The target is a DUF3168 domain-containing protein from Betaproteobacteria: MINVYPSLVTLRDLLAAVPGVNTCKIGLEANMTPGDYPMVRIVPSRVSPATDAPLGPRLCECLIYFGQPVHEFTAGMEALYAEIFEMELALIDALPRGGPVVARWVETITDEDRVDAYKLMALRVEVMG

The starting binder is a 64-residue minibinder: MTEEEREDARKIAEAYRDFFRKANEDYEDRLELIANASELIGNQYGDEEFAKVVKEIAEELMKQ

In silico complex, binder last:
Amino acid sequence: MINVYPSLVTLRDLLAAVPGVNTCKIGLEANMTPGDYPMVRIVPSRVSPATDAPLGPRLCECLIYFGQPVHEFTAGMEALYAEIFEMELALIDALPRGGPVVARWVETITDEDRVDAYKLMALRVEVMG
Amino acid sequence: MTEEEREDARKIAEAYRDFFRKANEDYEDRLELIANASELIGNQYGDEEFAKVVKEIAEELMKQ
């Protein structure tokens, strides 16, 4: 059975290189600080067979959390939404379409309009590896 | 190679074909798509005879 973890490591390294990303890791930490932002966190949510053949590839579904710091909120909500949707597109564009790993964007999951210390969104992606 | 192994290679090639089509729905260059799929298959299975058969079937399926 193919190990999916090396594919997640490759994905982490690719997303860490996106301009504006401060920290990028696999998994969520128990307690994050403002210094971690802008952040990316890759959370595998499901691993399933892509075929019933015994040596077949596996599909790894991930939630890729990303967020912006609260101090940029002082420019207003429209500026915050502009920044996080720019980050959203930059992360989607960085998803590998070939090479040692391929990742497919499925959807972006947004919070309802709630003001917190951070604005968080998630990409739902499928990783073949 | 056994007939069972050939059937497995076909199923694997079909899974890669299906995923690459979804991952690259707006992709304009079919030859580049085929090359990308062959690279991924090689990374997963190496250069063994089985990997070669999977690549050959996947390339043929993706030309359709």
């Amino acid at each position: 059975m193919i190990n999916v973890y090396p594919s997640l490591v490759t994905l982490r390294d690719l997303l860490a290189a996106v301009p504006g990303v401060n920290t990028c890791k696999i998994g969520l930490e128990a307690n994050m600080t403002p210094g971690d932002y802008p952040m990316v966190r890759i959370v595998p949510s499901r691993v399933s067979p892509a075929t019933d053949a015994p040596l077949g590839p596996r599909l790894c579904e991930c939630l890729i959390y990303f967020g912006q710091p609260v101090h940029e909120f002082t420019a207003g909500m429209e500026a915050l939404y502009a920044e996080i949707f720019e980050m959203e597109l930059a992360l989607i564009d960085a998803l590998p379409r070939g090479g040692p790993v391929v990742a497919r964007w499925v959807e972006t999951i947004t919070d309802e309009d709630r003001v917190d210390a951070y604005k968080l969104m998630a990409l739902r992606v499928e990783v073949m590896g | 190679m056994t007939e069972e192994e050939r059937e497995d290679a076909r199923k694997i090639a079909e899974a890669y074909r299906d995923f690459f089509r979804k991952a690259n729905e707006d992709y304009e260059d079919r030859l580049e798509l085929i090359a990308n799929a062959s690279e991924l298959i090689g990374n997963q299975y190496g250069d063994e005879e089985f990997a070669k058969v999977v690549k050959e079937i996947a390339e043929e399926l993706m030309k359709q």

The site combines a strand surface, including target V102, R104 and M128, with the loops at A50–P57 and R97–P100 and the ends of the chain. The binder meets it mainly with its first two helices. Every structure and binding outcome here is computed rather than measured.

## Trial 1: K11H/I12L

In helix 1, binder K11 forms a salt bridge with target D52, and I12 rests on target A53 and L55–P57. Is K11H/I12L weaker or stronger than the starting design?

Far weaker, the prediction says, and no reliable pose emerges. Mostly neutral histidine is a poor salt-bridge partner, and leucine's different branching may fit the loop less well.

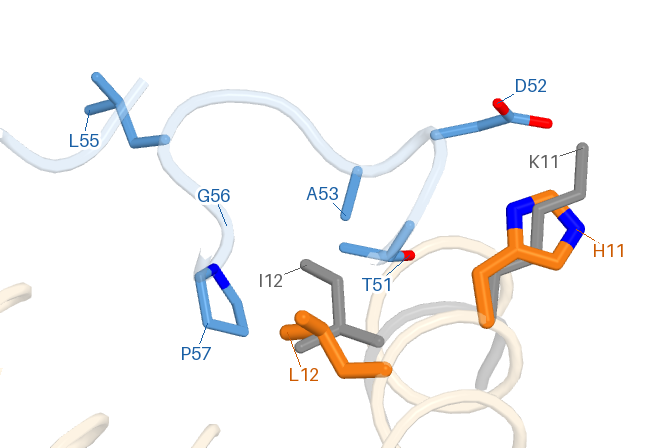
K11H/I12L near target D52, A53 and L55, with old side chains gray, new ones orange and target residues blue. Dashes in these pictures mark polar contacts in a single prediction; the description keeps to bonds found in a majority of the models.

## Trial 2: A15R/E39F/Y45L

Binder A15 touches target A50 and T51, E39 touches target G99, and Y45 hydrogen-bonds to the backbone of target L55. Would A15R/E39F/Y45L beat the current lead?

Probably not; it is predicted to fall short, with its placement uncertain. Arginine may crowd the loop, and leucine has no hydroxyl for hydrogen bonding.

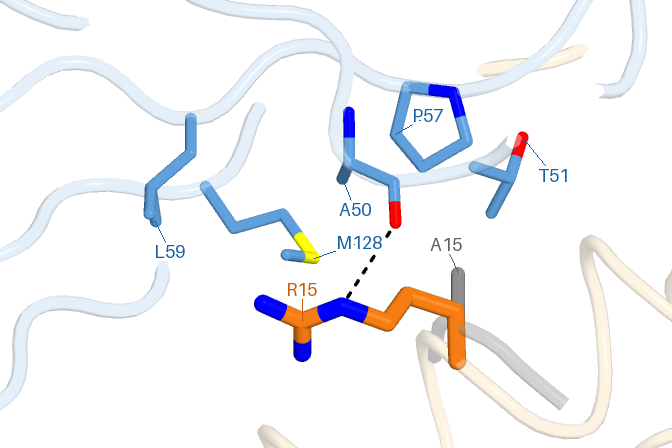
A15R beside target A50 and T51.

## Trial 3: F19H/Y45D

Binder F19 spans target L59, V102, R104, E126 and M128, while Y45 lies against target L55. Suppose we call F19H/Y45D an improvement. Do you agree?

The model disagrees, predicting weaker binding and no clear pose. Both substitutions put more polar groups against nonpolar surface, a plausible cost.

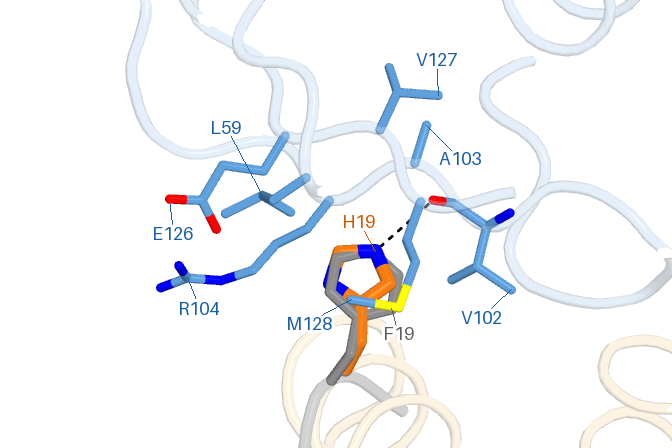
F19H among target L59, V102, R104 and M128.

## Trial 4: D26E/Y27K

Binder D26, in a loop, forms a salt bridge with target R97, which Y27 only grazes. Does D26E/Y27K weaken or strengthen binding?

Predicted binding weakens, and the pose is unsettled. Glutamate keeps the charge but changes its reach, while lysine may repel the arginine.

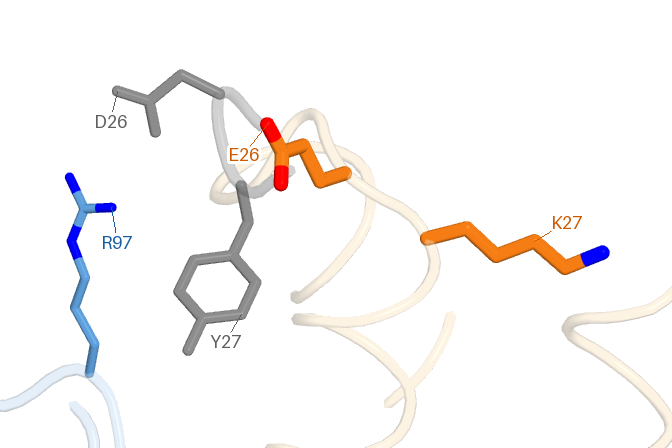
D26E/Y27K near target R97, with the variant overlaid on the earlier pose.

## Trial 5: L33A/L40K

In helix 2, binder L33 has no lasting target contact, and L40 sits against target P100, V102 and M128. If built, would L33A/L40K outdo the current lead?

Most likely, yes: it is predicted to bind far better and becomes the lead. Binder K40 hydrogen-bonds to the backbone of target P100, while A33 brushes target R97, G98 and V102. Binder N24 gains a hydrogen bond to target R97's backbone, and several helix 2 contacts shift. A smaller residue at 33 may let the helix settle differently, though neither substitution is tested alone.

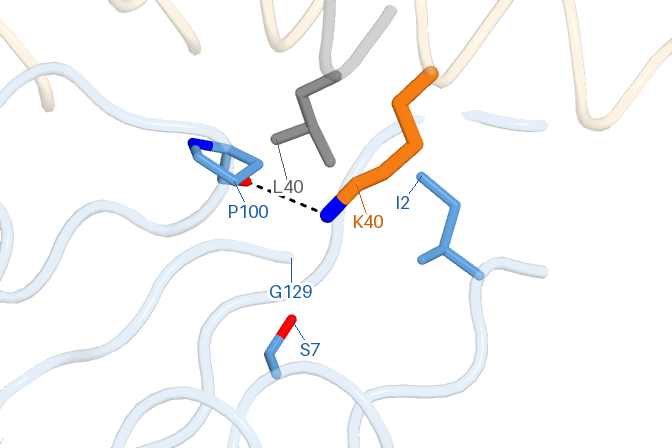
L40K near target P100 and G129, with the old binder overlaid on the new pose.

## Trial 6: A15K/F19M

Binder A15 faces target A50 and T51, and F19 covers the strands around target V102. Would you agree that A15K/F19M binds better?

The prediction is far worse binding, without a dependable pose. Lysine may be too long here, and methionine, though hydrophobic, lacks a flat ring.

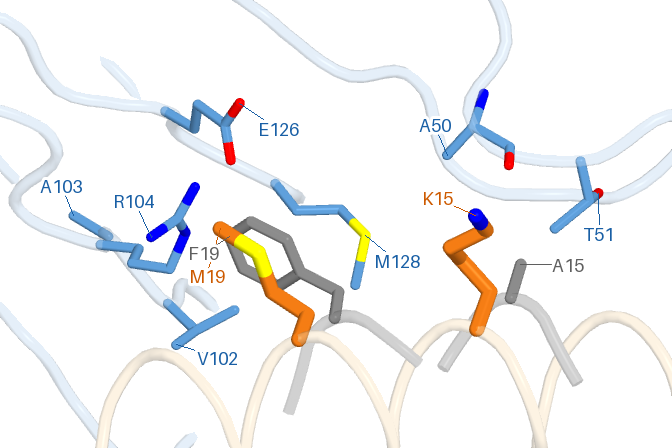
A15K/F19M near target A50, T51, V102 and M128.

## Trial 7: A15Q/A23V/Y45H

Binder A15 touches target A50 and T51, A23 meets target R104, and Y45 meets target L55. Is A15Q/A23V/Y45H weaker or stronger?

Weaker, as modelled. All three positions keep their partners, and V23 adds target R97 and V102. Elsewhere, binder K40 gains a hydrogen bond to target S7, while N36 loses one to target G99. Extra bulk may nudge the helices out of place.

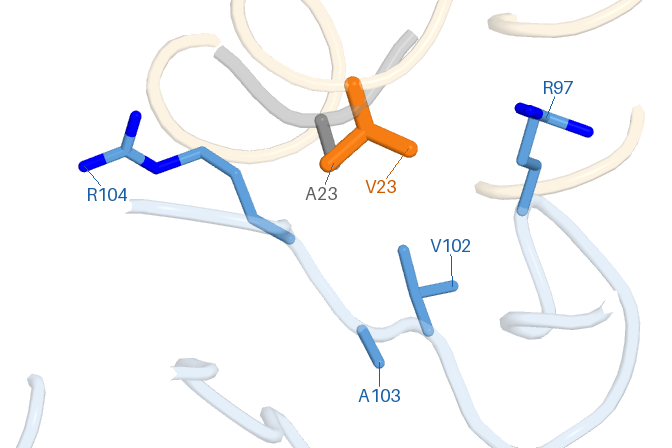
A23V beside target R97, V102 and R104.

## Trial 8: R30Q/N36F/Q44E

Binder R30 makes no regular target contact. N36 hydrogen-bonds to the backbone of target G98 and G99, and Q44 to that of target M1. Would R30Q/N36F/Q44E beat the current lead?

Most likely, yes; predicted binding improves, and all three carry forward. Those hydrogen bonds disappear, but F36 lies against target G99 and P100, and E44 touches target M1 and I2. Q30 still has no steady partner, while binder Y45 gains target M1. A ring may suit the exposed glycine–proline surface, though the credit cannot be divided.

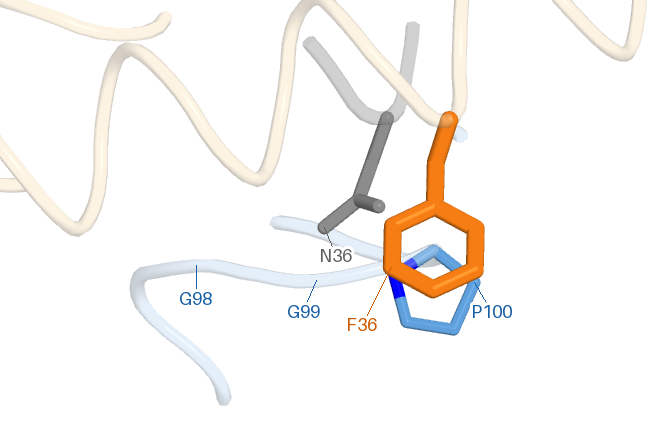
N36F against target G98, G99 and P100.

## Trial 9: Y16G/D29V/Y45L

Binder Y16 contacts target P57 and M128, and D29 touches target G98. Y45 now hydrogen-bonds to target M1's backbone. Is it fair to call Y16G/D29V/Y45L a better binder?

No, it is predicted to be far worse, with no trustworthy pose. Glycine removes a packing surface and can loosen a helix, and leucine gives up the hydrogen bond.

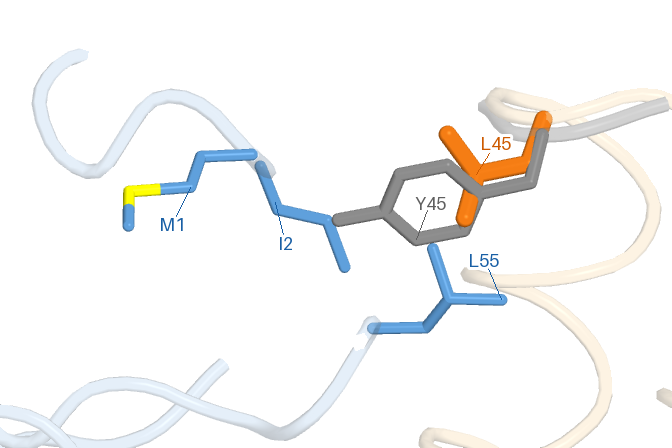
Y45L near target M1, I2 and L55, with the variant overlaid on the earlier pose.

## Trial 10: Y16D/F36P

Binder Y16 leans on target P57 and M128, and F36 on target G99 and P100. Which way does Y16D/F36P move binding?

Sharply down, by prediction, and the model cannot place it securely. Aspartate brings charge to a nonpolar patch, and proline probably disrupts helix 2.

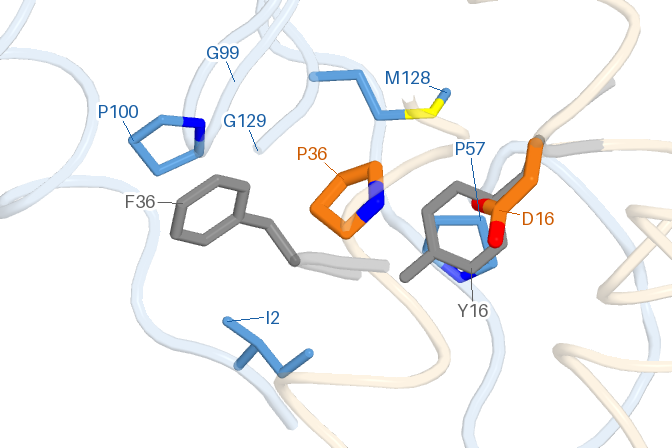
Y16D/F36P near target P57, P100 and M128, with the variant overlaid on the earlier pose.

## Trial 11: A15Q/F20I

Binder A15 adjoins target A50 and T51, and F20 rests on target V102. Would A15Q/F20I outperform the current lead?

Probably not; it is expected to fall far short. Q15 keeps both partners, but I20 hardly reaches the valine, and binder K40 stops leaning on target G129. The shorter side chain at 20 may leave a gap, though glutamine could share the blame.

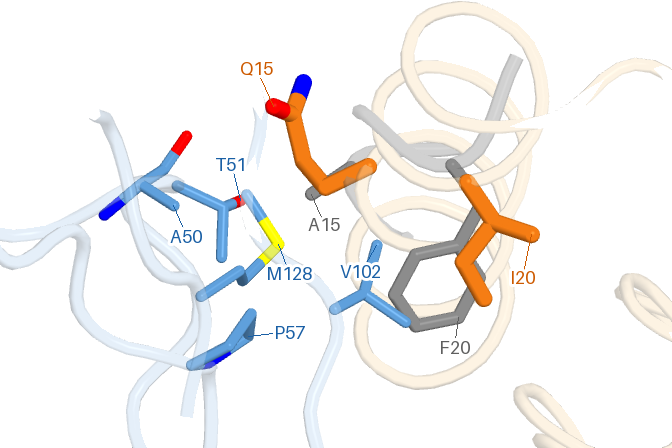
A15Q/F20I near target A50, T51 and V102.

## Trial 12: F36L/Y45E

Binder F36 covers target G99 and P100, while Y45 touches target M1 and L55. Say F36L/Y45E is the better binder: would you agree?

The model disagrees, predicting far weaker binding. L36 keeps both partners, but E45 retains only target L55, and binder K40 loses its hydrogen bond to target P100. Losing two rings may loosen helix 2's fit.

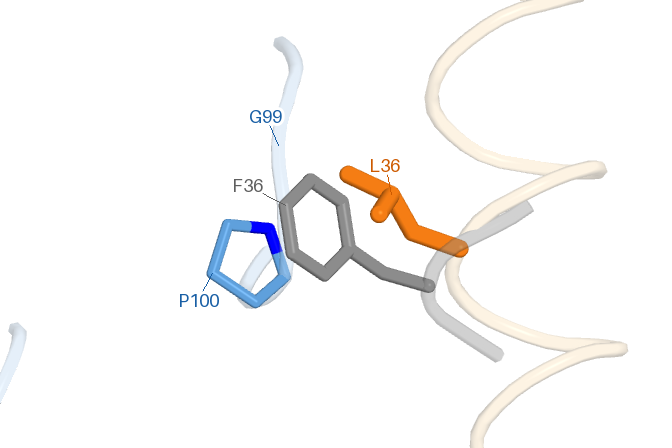
F36L against target G99 and P100.

## Trial 13: F20Y/E44I

Binder F20 meets target V102, and E44 meets target M1 and I2. Is F20Y/E44I weaker or stronger?

Neither; the prediction is about even, so the lead stays. Y20 holds the valine contact, and I44 keeps only target I2. Binder A15 gains target P57, while K40 loses its bond to target P100. Keeping a ring at 20 may preserve the fit.

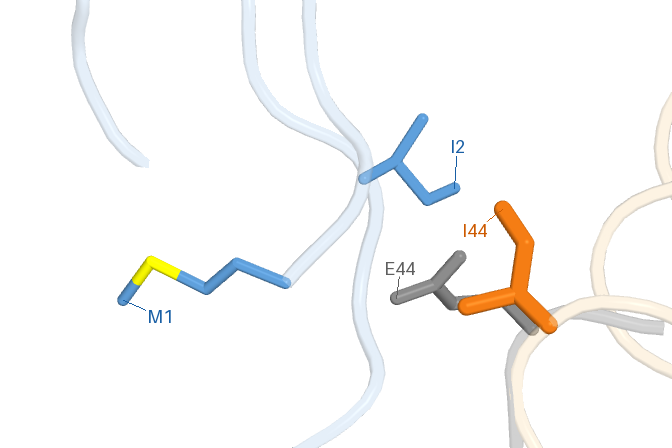
E44I beside target M1 and I2.

## Trial 14: N24S/Y27L

Binder N24, in the loop after helix 1, touches target R97, while Y27 has no persistent target contact. Would N24S/Y27L beat the current lead?

Most likely, yes; it is predicted to bind better and takes over. S24 keeps the arginine contact, L27 has no steady partner, and binder A23 loses target R104. The contacts do not explain the gain.

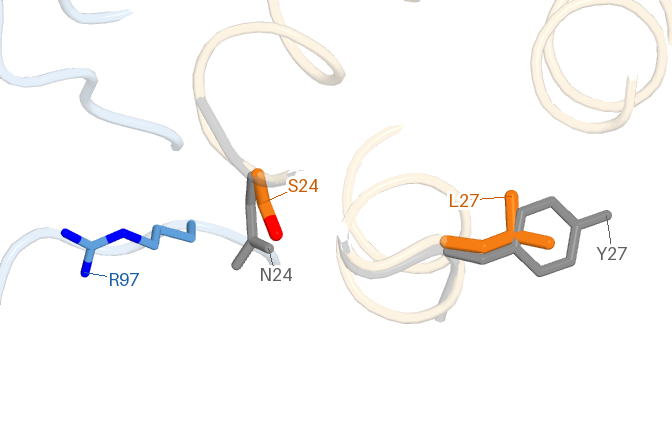
N24S/Y27L near target R97.

## Trial 15: F20Y/S24H/Y45H

Binder F20 touches target V102, S24 touches target R97, and Y45 bridges target M1 and L55. Do you agree that F20Y/S24H/Y45H improves binding?

The model does not, predicting weaker binding. Y20 keeps its contact, and H24 and H45 hydrogen-bond to the backbones of target R97 and L55, respectively. But H45 loses target M1, and binder I12 loses target L55. The new bonds may not repay the lost packing.

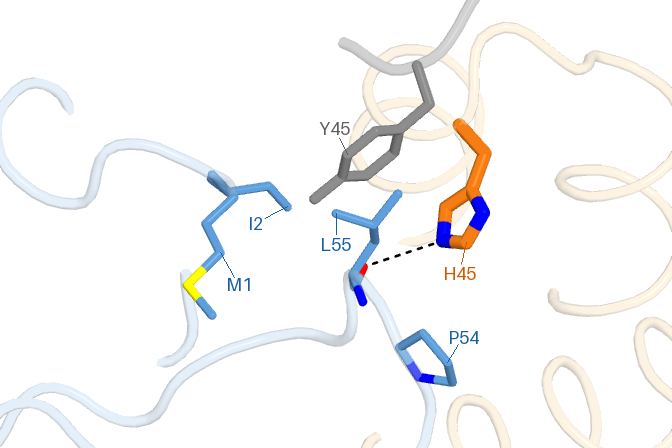
Y45H near target M1 and L55.

## Trial 16: Y16I/K40L

Binder Y16 contacts target P57 and M128, and K40 hydrogen-bonds to the backbone of target P100 and G129. Is Y16I/K40L weaker or stronger?

Neither; predicted binding is about level, and the lead stands. I16 keeps only target P57, L40 meets target I2, and binder Y45 loses target M1. Binder F20 picks up target M128, and F50 reaches target L55. New hydrophobic contacts may offset the lost hydrogen bonds.

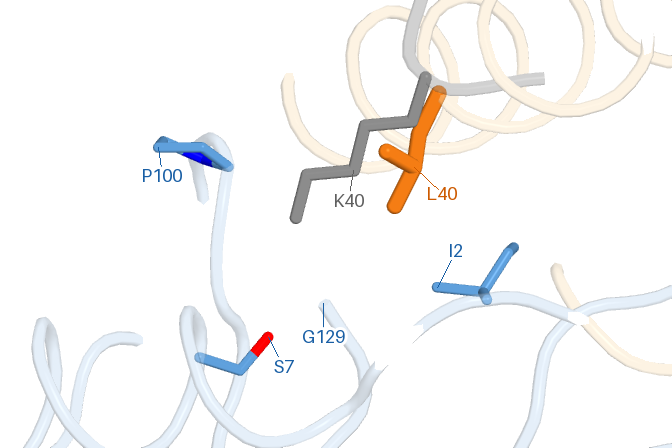
K40L near target I2, P100 and G129.

## What this target wants

The best design comes from trial 14 and carries N24S/Y27L/R30Q/L33A/N36F/L40K/Q44E. It has a confidently modelled interface and is predicted to bind far better than the start: MTEEEREDARKIAEAYRDFFRKASEDLEDQLEAIAFASEKIGNEYGDEEFAKVVKEIAEELMKQ

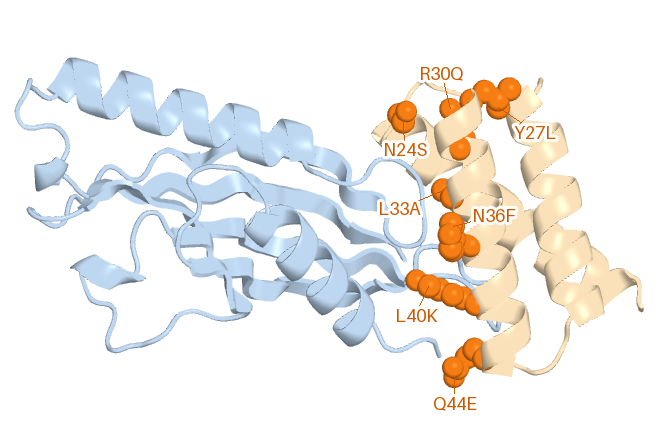
The final complex, with the target pale blue, the binder pale orange and substituted side chains as orange spheres.

Every trial changes several residues, so these preferences are inferences. On binder helix 1, the predictions favor K11 pairing with target D52, I12 against the neighboring loop, and a small A15. They favor a phenyl ring at 19 across the target's strands, an aromatic at 20 over target V102, and a bulky, uncharged residue at 16 against target P57.

On helix 2, they favor F36 over target G99 and P100, and Y45 between target M1 and L55; every variant replacing that tyrosine fares worse in the model. Binder K40 bonds to the target's backbone and arrives with A33 in the largest predicted gain, though leucine holds level when paired with Y16I.

The predictions argue against long side chains at 15, glycine or aspartate at 16, proline within helix 2, and trading the rings at 19 or 45 for smaller or charged groups.